# Mutating a minibinder against a YkgJ family protein

The target is a YkgJ family cysteine cluster protein from Actinomycetota, or possibly one domain of it.

Target sequence: MRALTEPELDRAEARLLRVVDGAMADVAGRAGAWLVCGPGCTRCCHTLFPITPLDARRLQRGLAETRRDDPHRARGIEARARDAAKTLTDGLPVGSDGRRLVQDEARLDAFFQRHDGLACPVLNPATGRCDLYAWRPIACRTYGPPLRFADERTEACDLCFDGAPPEAVEGCRIDPDPDGLEQALLLRMGIEEDATWDTLIALALIADPASDGR

Starting binder sequence: MFSRRFLRRLYFEYYDLLIFYGDSIRSEERRRLREDFRAVKEAARRGDPEGAREAARRFLDDLYDVLRRARRR

This is the structural model for those sequences.
Amino acid sequence: MRALTEPELDRAEARLLRVVDGAMADVAGRAGAWLVCGPGCTRCCHTLFPITPLDARRLQRGLAETRRDDPHRARGIEARARDAAKTLTDGLPVGSDGRRLVQDEARLDAFFQRHDGLACPVLNPATGRCDLYAWRPIACRTYGPPLRFADERTEACDLCFDGAPPEAVEGCRIDPDPDGLEQALLLRMGIEEDATWDTLIALALIADPASDGR
Amino acid sequence: MFSRRFLRRLYFEYYDLLIFYGDSIRSEERRRLREDFRAVKEAARRGDPEGAREAARRFLDDLYDVLRRARRR
């Protein structure tokens, strides 16, 4: 399987986001006020979680565009990302590249527990908004509604659907990527379903090739 | 097959509960959730998708039971 060119990867990424964001827009229309997700909601910005290399690439592109269009905002993101990455070095279970999480359950458990409550570096504490909202990881786009993952299900965000009848909640269950576009694209990038390929938002943002001075 | 996408969501669910409801979680509930989540991760790592799915269902059942109890306090 040949590697995708950058333009091919960009087109596939755009298709993935159109599908995910389209599913989210559709469920938002059905749920109305029951789904409280939006730019001002920060519930999921306080949870440390792994992201994919595709998520990392998306964030890096967003940061690069922000440097051009709003340099002040970009400097804020970069400062917070450096501070978060410095904090995260304690117990960081990464391989030789310093970025991809390794599959060692004891180290992962200790690491995530040590750093629980660390706010996302892209959350702007002055505005209460995500500074890279349009470039969010897939997880951040899809947290609110009840989800379907083939045969598995998760419940809605507990800030959502307060007082809603069960059938209304169930009517809003979605699989935002039913054709598996994200996984297919990761495989085309040479990334198998393996925890050693995941990373963290702060690590992605300090690894931007443009900031490497080349 | 047990998807990495679903596992990433489980990380999110677990730590979100601990962050926003941690003070309301009982010691035995916390131990149980930790054991449940470890079982998911270990089954997934050893290539046992049926075991990982079964562990994940137990984990989510326990997690949502704790969440419902903690929210009412």

All structures and binding changes here come from computational prediction, not from experiment.

## Step 1: D16W

D16W, in the binder's first helix, is predicted to stabilize the complex. The aspartate forms a salt bridge with target R43 and hydrogen bonds with T47 and Y143, but sits near the target's negative D158. Tryptophan lies against target R43, C44, Y143, C157 and D158, and its broader surface may pay off in this setting. The mutation is kept.

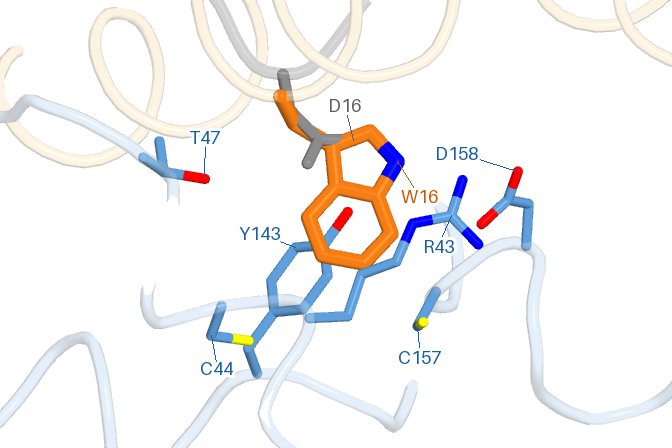
D16W, with the old side chain gray, the new one orange and target residues blue, including R43, Y143 and D158. Throughout, dashed lines are the polar contacts of just the one model drawn; the text counts only contacts that most of the models share.

## Step 2: R57N

R57N, in helix 3, scores level with the best design so far and is not kept. The shorter, neutral asparagine gives up a salt bridge and only grazes target E152, suggesting that this charge pair contributes little.

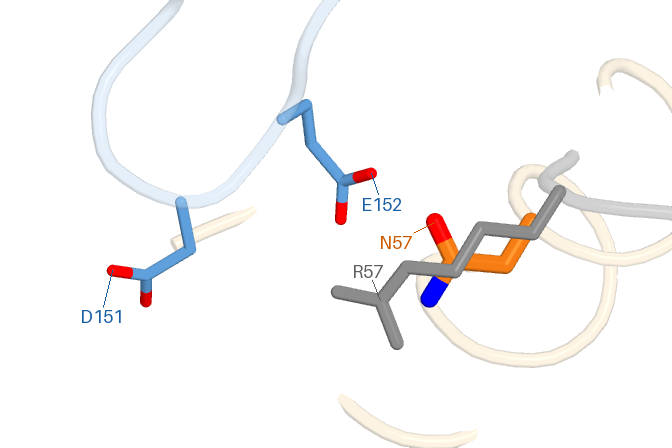
R57N beside target D151 and E152.

## Step 3: F20D

F20D is expected to hurt badly and is dropped. The helix 1 phenylalanine rests against target R43 and H46. Aspartate gains a salt bridge with R43, but removes the ring and brings negative charge near target D158, while binder R71 loses its bonds to target D158 and D162. The new charge pair apparently cannot cover those losses.

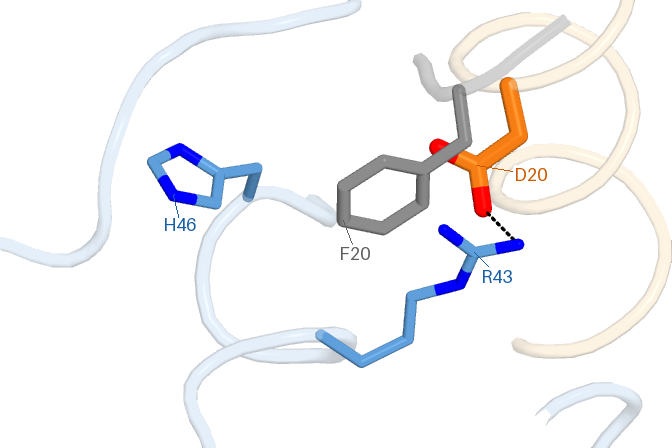
F20D with target R43 and H46.

## Step 4: I19L

I19L gives a poorer predicted binder, so isoleucine stays. It touches target H46, T47 and D116, whereas leucine reaches H46 and G117. The two side chains are the same size and similarly hydrophobic, so the difference probably lies in how their branching fits these target loops.

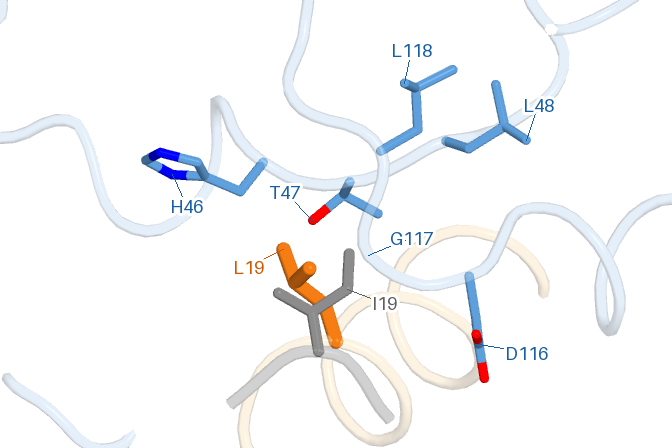
I19L near target H46, T47, D116 and G117.

## Step 5: Y15W

Y15W scores above the best design so far and is carried forward. Tyrosine at this helix 1 position touches only target F112. Tryptophan reaches a hydrophobic cluster made of target L48, F49, L101, L108, F112 and L200, and binder L18 and I19 now meet F112 too. Burying the larger ring plausibly explains the gain here.

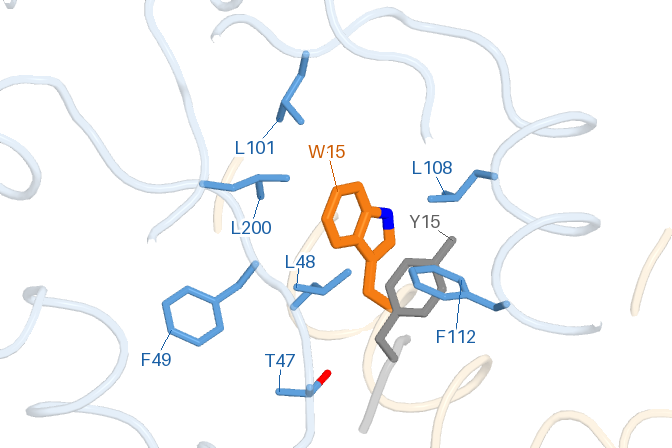
Y15W among target L48, F49, L101, L108, F112 and L200.

## Step 6: R5W/R8A/Y21F

R5W/R8A/Y21F is predicted to destabilize the complex severely and is set aside. W5 trades a salt bridge with target D175 for a broad patch including I138, L147 and F149. A8, however, loses the arginine's contacts with target T52, E182 and D198. F21 lacks the hydroxyl that bonds to target R43 and D158, and keeps no lasting contact. The polar losses may outweigh the new packing, though no single mutation can be blamed.

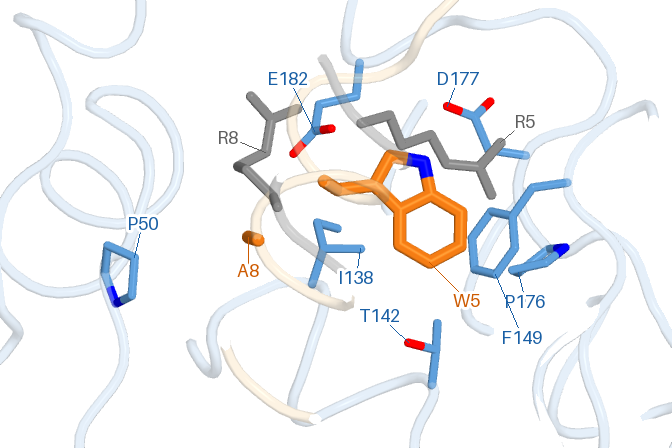
R5W and R8A near target P50, I138, F149 and E182.

## Step 7: I19H

I19H is expected to hurt and is not kept. In the current design, isoleucine sits against target T47, L48 and F112, while the more polar histidine touches only H46. Binder W15 also loses contact with target F49, so the substitution may loosen the hydrophobic packing around the tryptophan.

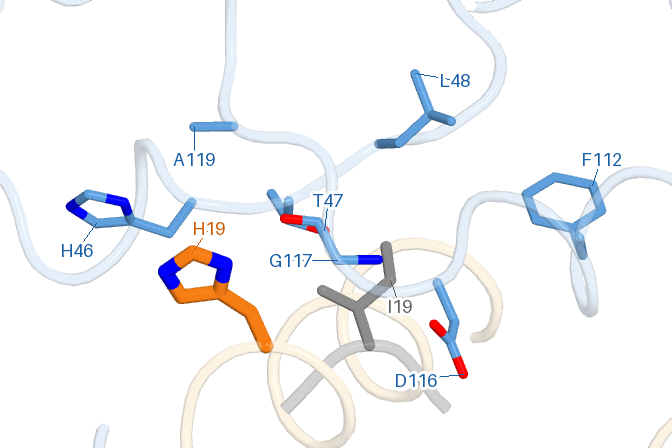
I19H with target H46, T47, L48 and F112.

## Step 8: Y11F/Y21R/R71L

Y11F/Y21R/R71L scores far below the best design so far and is discarded. No reliable bound structure emerges, so only the old contacts are known. Binder Y11 hydrogen bonds to target Q103, Y21 to R43 and D158, and R71, in helix 3, to the D158 backbone. Disturbing all of these at once may be too much.

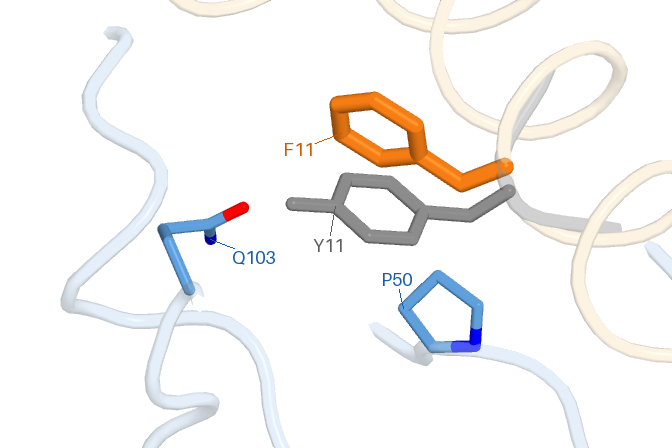
Y11F near target P50 and Q103, with the variant overlaid on the earlier design's pose.

## Step 9: Y11T/F12V/Y64S

Y11T/F12V/Y64S makes a much poorer predicted binder and is dropped. Each mutation shrinks an aromatic side chain. T11 loses target Q103 and just brushes P50, while V12 keeps F49 and A139 but no longer reaches Y143. In helix 3, S64 gives up the tyrosine's hold on target T154 and E155. The combined loss of buried surface is a likely cause.

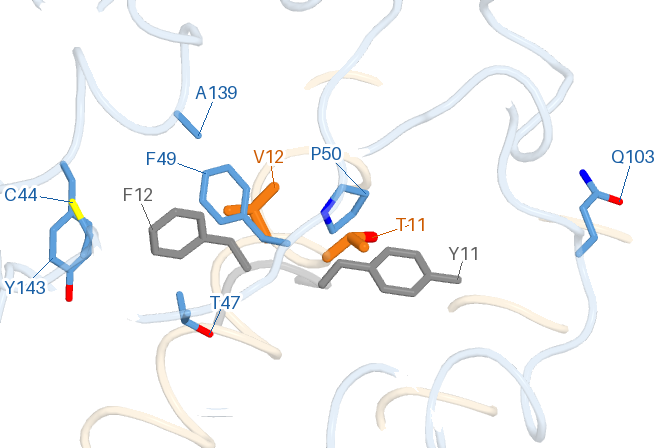
F12V and Y11T near target F49, P50, Q103, A139 and Y143.

## Step 10: R9E/F12N/W15Q

R9E/F12N/W15Q is predicted to be strongly destabilizing and is not carried forward. The variant's placement is too uncertain to read contacts from. Before the change, binder R9 lies along target Y143, L147 and F149, F12 meets F49, A139 and Y143, and W15 fills the hydrophobic cluster. Smaller polar side chains probably suit these surfaces poorly, as may a charge reversal facing an acidic target.

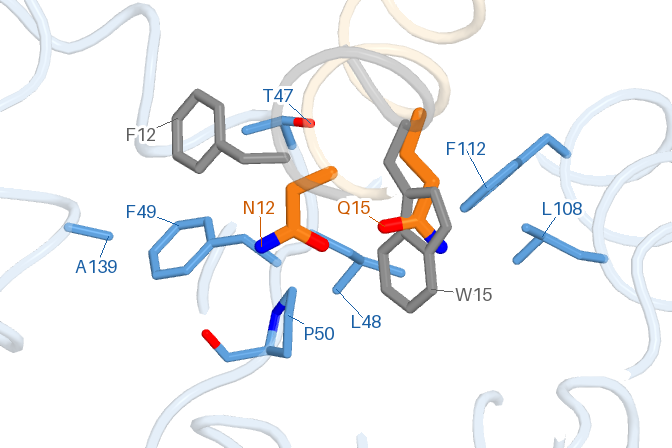
W15Q and F12N near target L48, F49, F112 and A139, with the variant superimposed on the earlier design's pose.

## Step 11: R8H/W15Y/I19H

R8H/W15Y/I19H is predicted to stabilize the complex and becomes the best design so far. The binder shifts on the target. H8 gives up a salt bridge with target E182, but nestles against P50, I51, T52 and D198, hydrogen bonding to D198 and the P50 backbone. Binder R5 now pairs with target E182 and D55.

Y15 withdraws from most of the hydrophobic cluster to lie on target F112, Q113 and D116, with a hydrogen bond to Q113. H19 bonds to target H46 and the G117 backbone. I19H alone scores lower in step 7, and W15Y undoes the gain of step 5, so these residues may suit the shifted pose better. R8H is never tested alone, and the credit belongs to the combination.

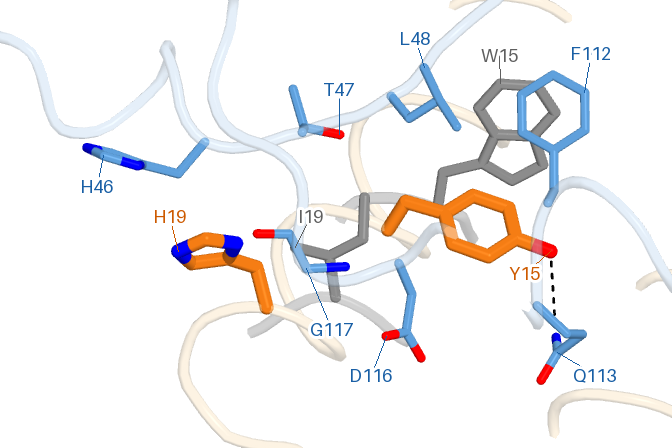
W15Y and I19H near target H46, F112, Q113, D116 and G117.

## Step 12: R45E

R45E, in helix 2, leaves predicted binding about where it was and is not kept. Arginine forms a salt bridge with target E105, whereas glutamate hardly reaches E105 or Q103. Tolerance of a full charge reversal suggests that this pair is dispensable.

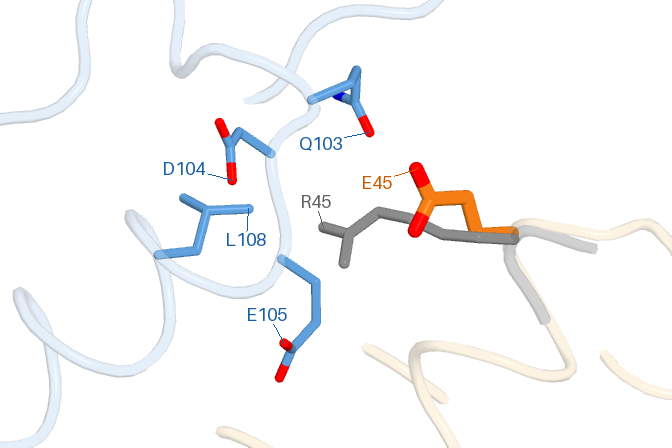
R45E near target Q103 and E105.

## Step 13: W16D

W16D scores about the same as the best design so far, and tryptophan stays. W16 rests on target R43 and D158 and bonds to the R43 backbone. Aspartate restores the R43 salt bridge and touches Y143, though it again sits near the like charge of D158. The advantage seen in step 1 thus seems to depend on the surrounding design.

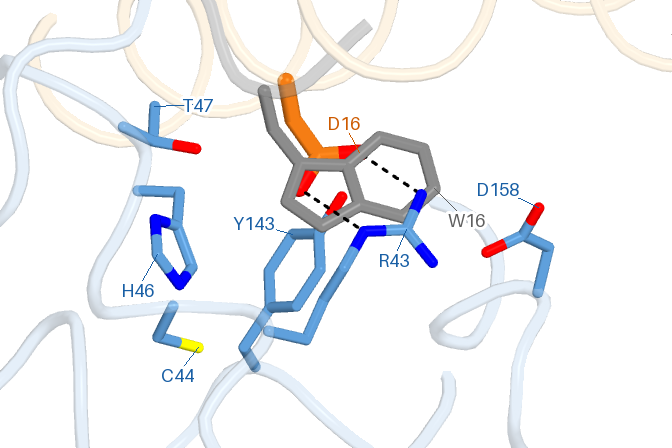
W16D with target R43, T47, Y143 and D158.

## Step 14: Y11R

Y11R is a poorer predicted binder and is dropped. Tyrosine sits among target F49, P50 and F112. Arginine keeps the last two and adds salt bridges with E105 and D109, but loses F49, and binder H8 loses its bond to the target's P50 backbone. A ring may fit this nonpolar spot better than a flexible, charged chain.

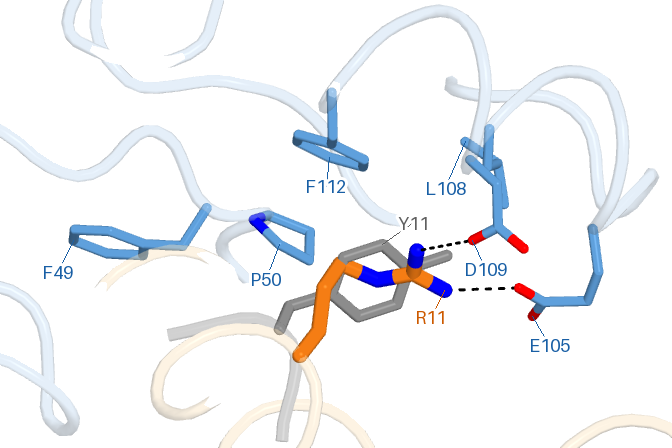
Y11R among target F49, P50, E105, D109 and F112.

## Step 15: R53Y

R53Y is expected neither to help nor to hurt, and arginine stays. Both side chains at this helix 3 position lean on target E152, so the contact seems to need no positive charge.

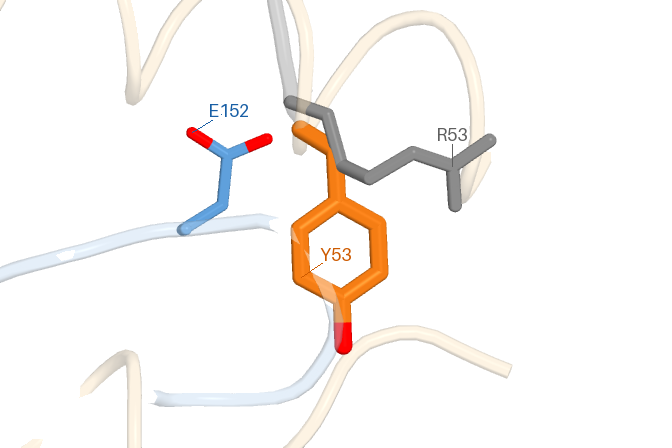
R53Y beside target E152.

## Step 16: R9I

R9I makes no clear difference to the prediction and is not kept. Arginine hydrogen bonds to target T142 and the A139 backbone and touches F149 and T154. Isoleucine exchanges all of this for contact with target L147. The contacts do not explain why that costs so little.

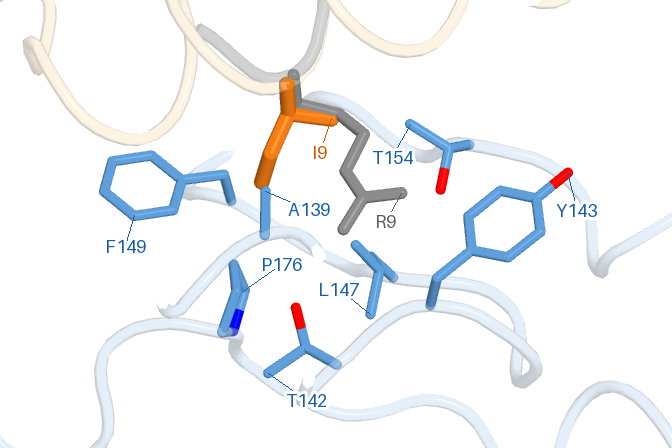
R9I near target A139, T142, L147, F149 and T154.

## The final design

The best design overall comes from step 11 and is a far better predicted binder than the start, with a confidently modelled interface. It carries R8H, D16W and I19H, with position 15 back to tyrosine.

Final binder sequence: MFSRRFLHRLYFEYYWLLHFYGDSIRSEERRRLREDFRAVKEAARRGDPEGAREAARRFLDDLYDVLRRARRR

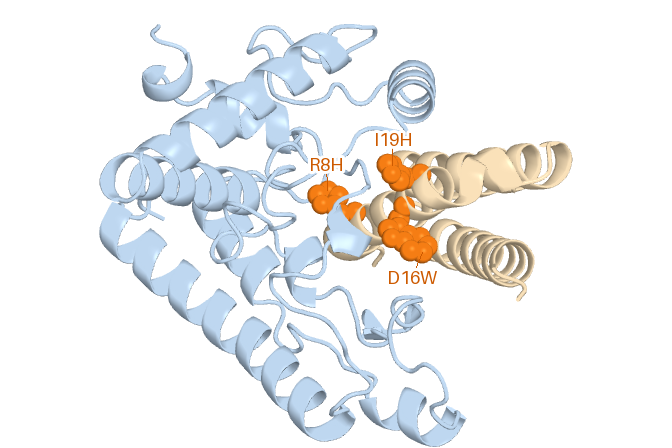
The final complex, with the target pale blue, the binder pale orange and the side chains that differ from the start as orange spheres.

## What this target wants

The predictions favor a first helix lined with aromatic rings. Binder Y11 and F12 cover the surface around target F49, and F20 rests on R43 and H46. Position 15 can use tryptophan in the hydrophobic cluster around target F112, or tyrosine bonded to Q113 in the shifted pose. That pose comes with histidines at binder positions 8 and 19, hydrogen bonded to target loops, and these are best treated as a set with Y15. At position 16, tryptophan does at least as well as aspartate.

Binder Y21 and R71, which bond to target D158, and Y64, which lies on T154 and E155, look worth keeping, although they are only changed in groups. Positions 9, 45, 53 and 57 each tolerate a replacement for arginine.

The predictions argue against shrinking several aromatic side chains together, placing leucine at 19, or trading the rings at 11 and 20 for charged residues, even when a new salt bridge forms.